# Fitting a nanobody to a helical patch on flavodoxin

A protein surface that mixes aromatic and aliphatic side chains with charged and polar ones poses a double problem: a binder must cover the greasy parts while giving partners to the polar groups it takes out of water. The target here, a flavodoxin from Gammaproteobacteria, presented such a surface, largely on helices and adjoining loops. All structures and binding outcomes below came from predictions of the interface, and none was checked by experiment.

Target sequence: MIYSPSPVVAAKNQWLSSQVDVEFPTAQSLEGRDIYHALSRHTEVSLFQPQACDAPLLQEIYLVDFHRLTVWFALLQATRSSTQHEQERLVEFFTQIIYSPPCQLFLGFHLGEPVAAGMVTEHEHMVLLSDLVVKPNPLFDTREAFAQALYAKWQAITASDATPYIEL

Starting nanobody (VHH) sequence: EVQLLESGGGEVQPGGSLRLSCAASGFIGKPDLYSWYRQAPGKQREWVSEIYFDLPKLYAESVKGRFTISRDNAKNTLYLQMSSLRAEDTAVYYCAKETFTLEFKSTLHWGQGTLVTVKP

In silico complex, binder last:
């Protein structure tokens, strides 16, 4: 039985959009959300095919559970735009994130420098690898390469049987 | 240039309270992250608490429920309200501000510290 990934994609999008649905959001964070949605209009979701991953790479991947890491996550997400204005607004948006189910944020580092970011969302027996960003670095050639290490790290933490999907 | 000036340290009995203040200048250059750290004699400096914008405030496990971090943006001042103080809380307390750039650079700015002594 192959089910549509729409529920886990909706869960991720609703969770992320709601991070600025607060009593007094900044205008900059609302603009950042609009920019995020515009940049994400043409993403595609497919089944993720896990592959074996070198154990040392998992040591370079960290769950974002500290505000400093949220800032690095936001800076990486901002590289999705080439304009300084949009980058600043994306940072404003992503730094509003409050850590909560069903989404978790992860960073990849190389020699102390943040080089990759992504999100993992688990919902209704599905898991989504999404919002994948990679700067030029020697560990992760592509978003897909980072996703392999990210999934392996998440599995080591969570040990879930959920069906994996990737959004690119 | 960012400058941080701590105040409010002193001697207190066990169970007592103190409020630390950190006057900051140079708030230009977002995003910013404000933290309190402490260093007990003979120990490494350790993170105590952090605040950023309207995000949930974070605390080290050893101080949860006893310390409260806050910020007054109009006065550019960071606070640490400490209550139920214990001998283990004796340390020099440092205010810290980390500034970040779009070029993936960060700079950590430290105050000079204020001593808190909890009498045995």
């Amino acid at each position: 039985m192959i089910y549509s990934p729409s529920p886990v994609v909706a869960a991720k999008n609703q969770w992320l959009s709601s991070q600025v649905d607060v009593e007094f959001p900044t205008a900059q964070s609302l603009e950042g959300r609009d920019i995020y949605h515009a940049l994400s209009r043409h993403t595609e979701v497919s089944l993720f095919q896990p592959q074996a991953c070198d154990a040392p790479l998992l040591q370079e991947i960290y769950l974002v559970d500290f505000h400093r890491l949220t800032v690095w996550f936001a800076l990486l997400q901002a590289t999705r735009s080439s304009t300084q204005h949009e980058q600043e607004r994306l940072v404003e948006f992503f730094t509003q994130i409050i850590y909560s189910p069903p989404c978790q944020l992860f960073l990849g580092f190389h020699l102390g420098e943040p080089v990759a970011a992504g999100m993992v969302t688990e919902h209704e027996h599905m898991v989504l690898l999404s919002d994948l960003v990679v700067k030029p670095n020697p560990l992760f050639d592509t978003r897909e390469a980072f996703a392999q290490a990210l999934y392996a790290k998440w599995q080591a933490i969570t040990a879930s049987d959920a069906t994996p999907y990737i959004e690119l | 240039e960012v400058q941080l000036l701590e105040s409010g340290g002193g001697e207190v009995q066990p169970g007592g309270s103190l409020r630390l203040s950190c006057a900051a200048s140079g708030f230009i250059g977002k995003p910013d992250l404000y933290s309190w750290y402490r260093q007990a004699p003979g120990k490494q400096r350790e993170w105590v608490s952090e605040i950023y914008f309207d995000l949930p405030k974070l605390y080290a496990e050893s101080v949860k429920g006893r310390f409260t971090i806050s910020r007054d943006n109009a006065k550019n001042t960071l606070y640490l309200q400490m209550s139920s103080l214990r001998a283990e809380d004796t340390a020099v307390y440092y205010c810290a501000k980390e500034t970040f750039t779009l070029e993936f650079k960060s700079t950590l700015h430290w105050g000079q510290g204020t001593l808190v002594t909890v009498k045995p």

Residues are numbered sequentially along each chain, not by an antibody scheme. In the starting model, the nanobody's second binding loop, CDR2, lay against target F66, H67 and the stretch from T95 to I98. CDR3 covered target R68, W72, L75 and their neighbours, and CDR1 also reached R68. Each candidate was made from, and compared with, the best design so far.

## Candidate 1: F100I

The CDR3 edit F100I was predicted to bind worse. The phenylalanine had rested against target R68, V71, W72 and L75. Isoleucine is also hydrophobic, but shorter and branched near the backbone, so it probably could not cover the same surface. The variant could not be placed reliably enough to check.

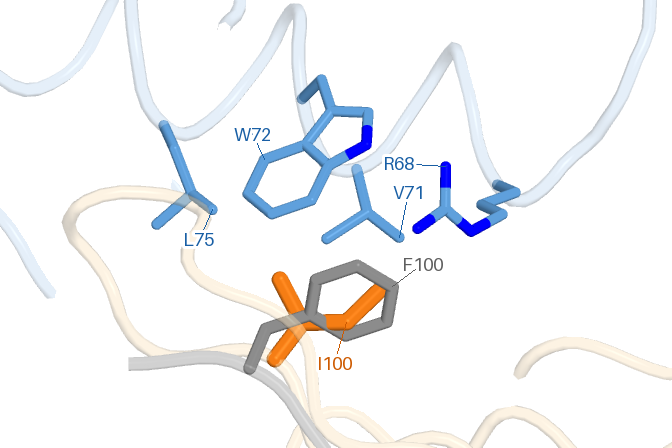
F100I laid onto the earlier design's pose, with the old side chain gray, the new one orange and target R68, V71, W72 and L75 blue. In every panel, a dashed line is a polar contact in that particular model; the text counts only contacts that most of the models share.

## Candidate 2: P56I

With P56I in CDR2, predicted binding was greatly reduced. The proline had touched target I98 while its backbone hydrogen-bonded to target H67. Its ring restricts backbone rotation and may have held the loop in shape for that bond, although the variant gave no dependable pose.

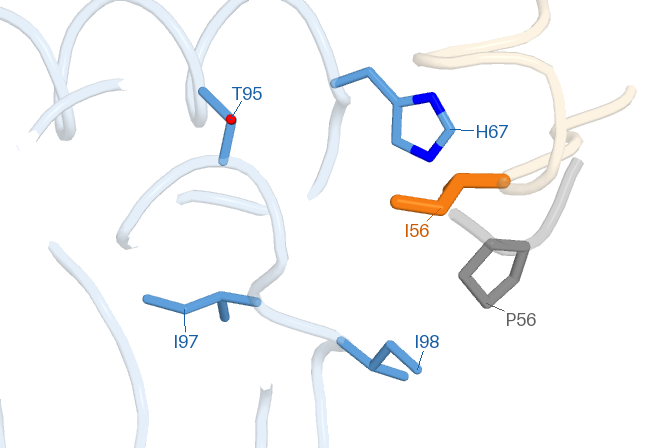
P56I overlaid on the earlier design's pose, beside target H67, T95, I97 and I98.

## Candidate 3: L58I/E98W

L58I/E98W, spanning CDR2 and CDR3, was predicted to bind far worse. Binder L58 had contacted target F66 and H67, and binder E98 had formed a salt bridge with target R68. Tryptophan cannot replace that negative charge, but with two edits and an uncertain pose, neither could be singled out.

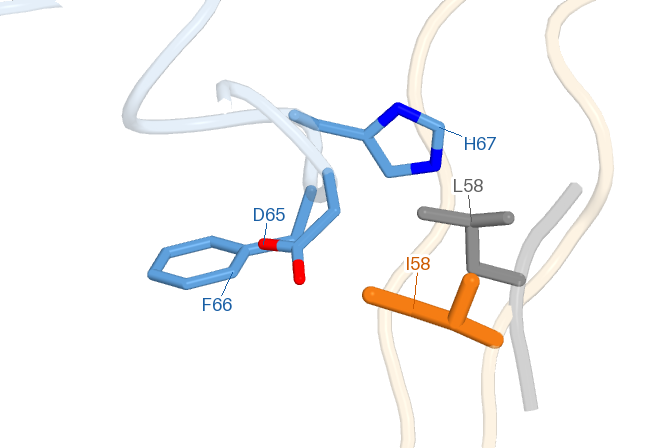
The L58I edit near target D65, F66 and H67.

## Candidate 4: F104L

F104L in CDR3 left predicted binding essentially unchanged and was not kept. Leucine retained the ring's contacts with target W72, L75, L76 and K135 but no longer reached T79. Elsewhere, binder E50 lost a hydrogen bond to target H67. A smaller hydrophobic side chain apparently sufficed here.

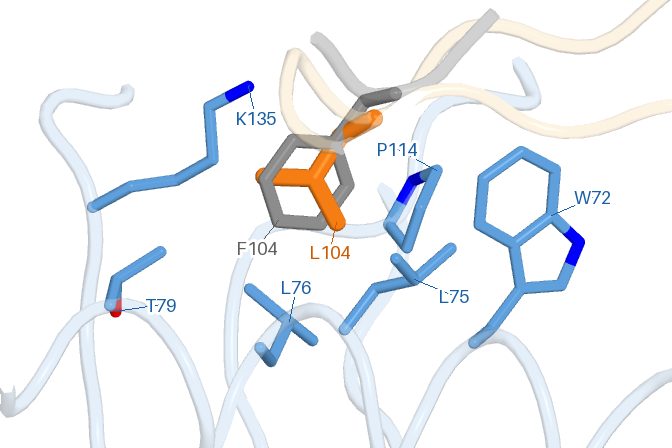
F104L among target W72, L75, L76, T79 and K135.

## Candidate 5: L102Y

L102Y, also in CDR3, was predicted to bind about as well as the start, which remained the best design so far. Leucine had met target Q84 and Q87, whereas tyrosine met L75, Q87, E88 and V91. Touching more of the target brought no evident net benefit.

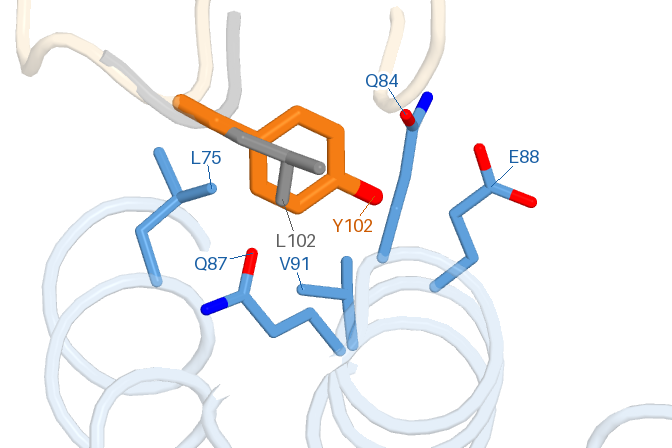
L102Y with target L75, Q84, Q87, E88 and V91.

## Candidate 6: L55S

The CDR2 edit L55S made little difference to predicted binding and was set aside. Leucine had leaned on target H67 and Q96, while serine found no lasting contact. Binder Y52 gained a hydrogen bond to target T95, and binder E50 lost one to target H67. The leucine's contacts therefore seemed either minor or readily offset.

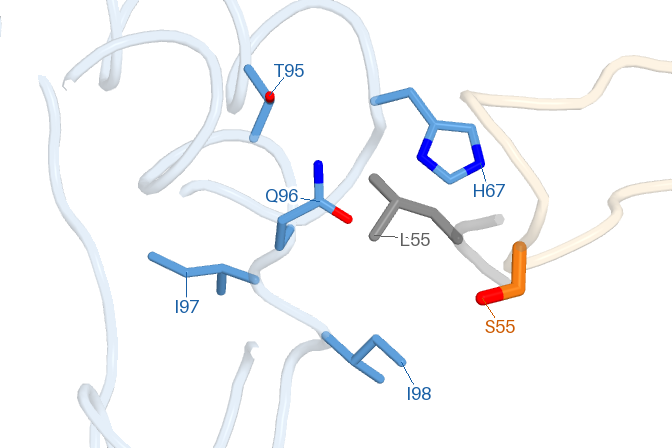
L55S beside target H67 and T95 through I98.

## Candidate 7: E98Y

E98Y in CDR3 was predicted to diminish binding sharply. A neutral tyrosine could not reproduce the glutamate's salt bridge with target R68, and no trustworthy pose emerged. Together with candidate 3, this suggested that the position needed its negative charge, had no room for an aromatic ring, or both.

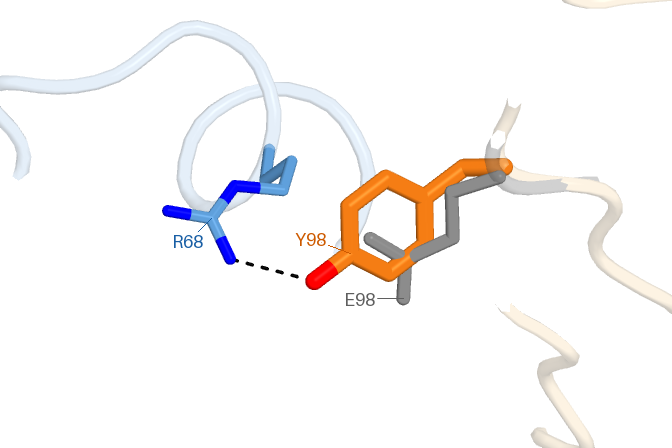
E98Y next to target R68.

## Candidate 8: F104W

Predicted binding was much reduced by F104W in CDR3. Phenylalanine had sat among target W72, L75, L76, T79 and K135, but the tryptophan variant's placement was uncertain. Since leucine had been tolerated, the larger indole ring may simply have been too bulky.

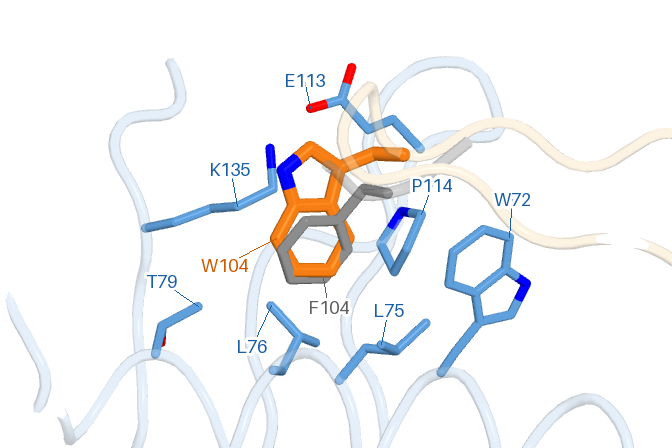
F104W with target W72, L75, L76, T79, E113, P114 and K135.

## Candidate 9: P31Y/F104L

P31Y/F104L, spanning CDR1 and CDR3, was predicted to bind better and became the best design so far. Binder P31 had only grazed target V71, whereas the new tyrosine lay against target V91. Binder L104 behaved as in candidate 4, and binder E50 again lost a hydrogen bond to target H67. Because F104L alone had been neutral, the comparison pointed to P31Y, perhaps because its ring covered the nonpolar valine. Both edits were carried forward.

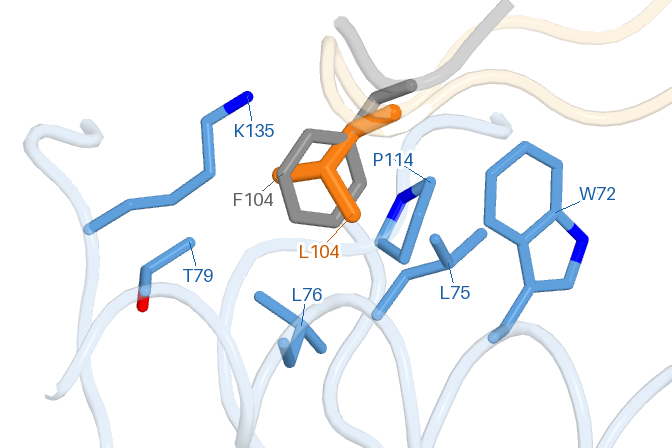
The F104L edit of this pair, among target W72, L75, L76, T79 and K135.

## Candidate 10: S106P

S106P in CDR3 was predicted to bind far worse. Serine had contacted target W72, and the variant had no reliable placement. Proline removes a backbone NH and limits backbone angles, so it may have distorted the loop that presented binder F100 and L104.

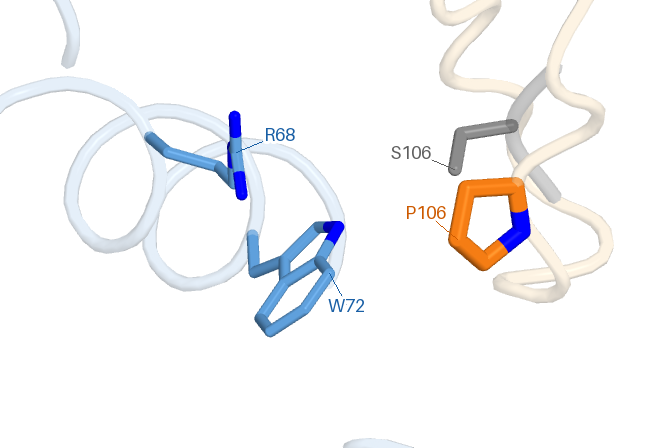
S106P near target R68 and W72.

## Candidate 11: P56I

P56I, now on the P31Y/F104L background, again greatly reduced predicted binding. Isoleucine only brushed target T95, losing proline's backbone hydrogen bond to target H67 and its contact with I98. Binder E50 lost its bond to the H67 backbone, and binder L55 left target H67 and T95. Binder F53 reached T95 instead, while binder K30 came near the similarly charged target R89. These scattered changes suggested that the proline had organized its surroundings.

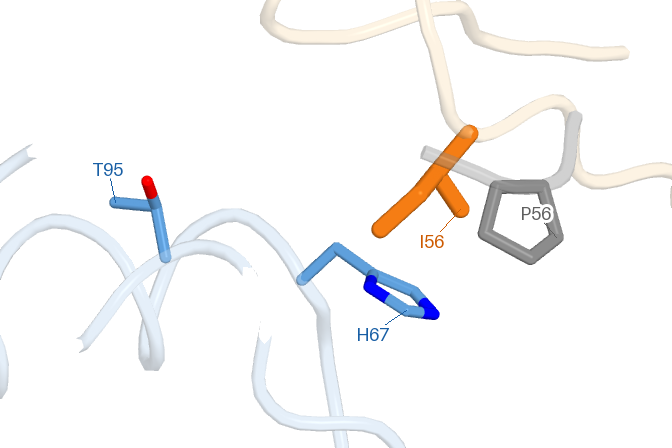
P56I with the old binder laid onto the new pose, near target H67 and T95.

## Candidate 12: P56I/L58Y

The CDR2 pair P56I/L58Y was predicted to diminish binding heavily. Both new residues touched target H67, but position 56 lost its backbone hydrogen bond and its contact with target I98, and position 58 lost target F66. Binder L55 also withdrew from target H67, T95 and Q96, while binder F53 gained T95. P56I alone had been enough for a large drop, so this said little about L58Y.

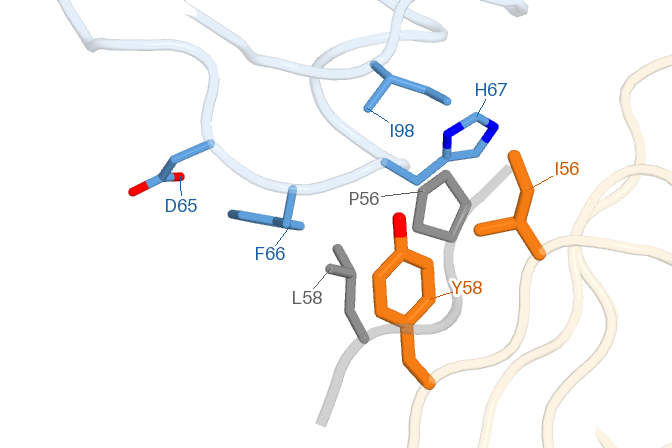
P56I and L58Y with target D65, F66, H67 and I98.

## Candidate 13: L55Y

With L55Y in CDR2, predicted binding was reduced. Tyrosine kept leucine's contacts with target H67, T95 and Q96, added T70, I97 and Y99, and hydrogen-bonded to the T95 and I97 backbones. Binder E50 also regained a hydrogen bond to target H67. However, the binder's framework residue W47 lost target F66, and binder K30 approached the positive target R89. The larger ring may have won its local contacts by shifting the rest of the interface.

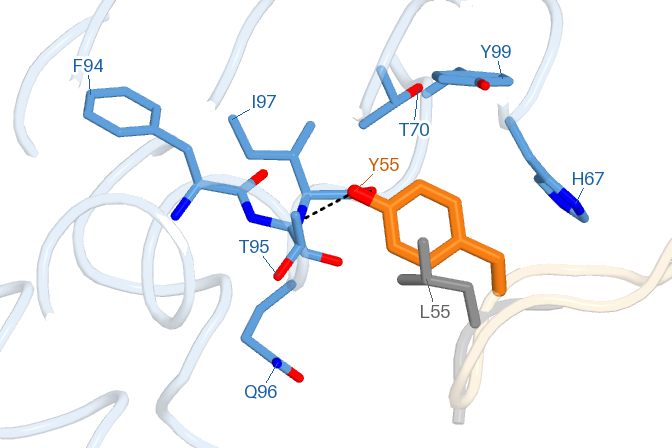
L55Y among target H67, T70, T95, Q96, I97 and Y99.

## Candidate 14: L102F

The CDR3 edit L102F was predicted to bind worse. Phenylalanine kept target Q87 and traded Q84 for L75, E88 and V91, while binder K30 switched its salt bridge from target E88 to E92. Tyrosine had touched the same residues harmlessly in candidate 5, so the ring's contacts alone did not explain the result. One possibility was crowding with binder Y31, which now also lay on target V91.

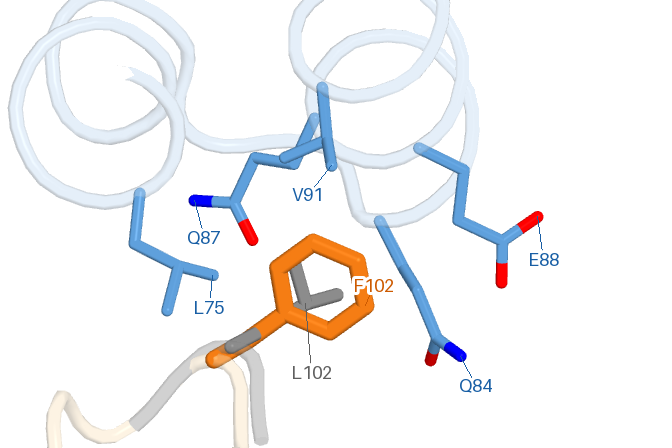
L102F with target L75, Q84, Q87, E88 and V91.

## Candidate 15: K57P

K57P in CDR2 was predicted to boost binding greatly and was carried forward. Lysine had made no persistent contact, and proline only skimmed target H67, so direct contacts did not explain the gain. A second proline beside binder P56 may have stiffened the loop in a shape suited to the target, lowering the cost of ordering it.

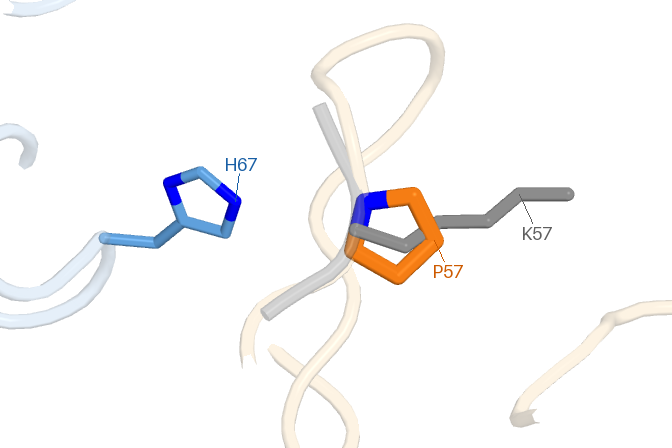
K57P near target H67.

## Candidate 16: L58Y

With L58Y in CDR2, predicted binding was improved, and the edit was kept. Tyrosine preserved leucine's contacts with target F66 and H67 and extended to target Y99, while binder E50 gained a hydrogen bond to the backbone of target R68. The ring plausibly suited this aromatic cluster. Unlike in candidate 12, it followed two prolines, which may have positioned it more favorably.

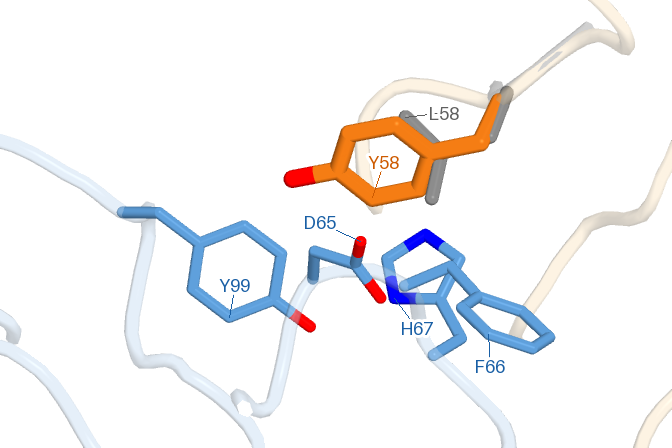
L58Y with target D65, F66, H67 and Y99.

## What this target wants from a binder

The best design overall carried P31Y/K57P/L58Y/F104L. It was predicted to bind far better than the start, with a confidently modelled interface.

Final sequence: EVQLLESGGGEVQPGGSLRLSCAASGFIGKYDLYSWYRQAPGKQREWVSEIYFDLPPYYAESVKGRFTISRDNAKNTLYLQMSSLRAEDTAVYYCAKETFTLELKSTLHWGQGTLVTVKP

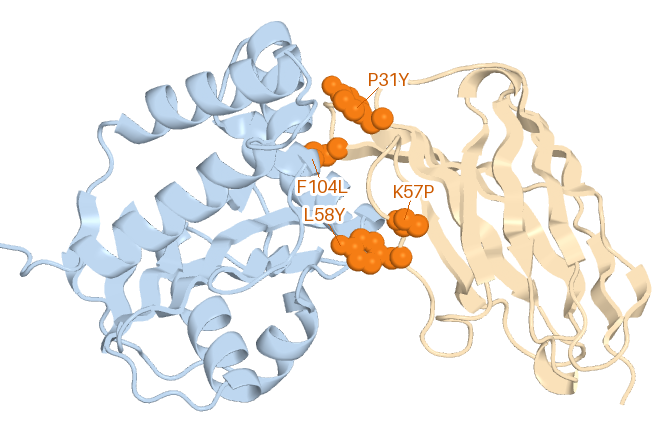
The whole final complex, with the target pale blue, the binder pale orange and the side chains that differ from the start as orange spheres.

Around target F66 and H67, the predictions favored a CDR2 with prolines at 56 and 57, followed by a tyrosine at 58 that reached target Y99. Binder E50 and the P56 backbone supplied hydrogen bonds there, although E50 itself was never varied.

Along the helical surface, they favored an acidic binder residue at 98 opposite target R68, phenylalanine at 100 over target V71, W72 and L75, and leucine or phenylalanine at 104. Tyrosine at binder position 31 appeared to add useful cover over target V91.

The predictions disfavored isoleucine at binder positions 56 and 100, aromatic rings at 98, tryptophan at 104 and proline at 106. Leucine was sufficient at 55 and 102, where aromatic replacements touched more of the target without improving predicted binding. Overall, they favored adding contacts only where the existing loop shape and charge pairing seemed able to survive the change.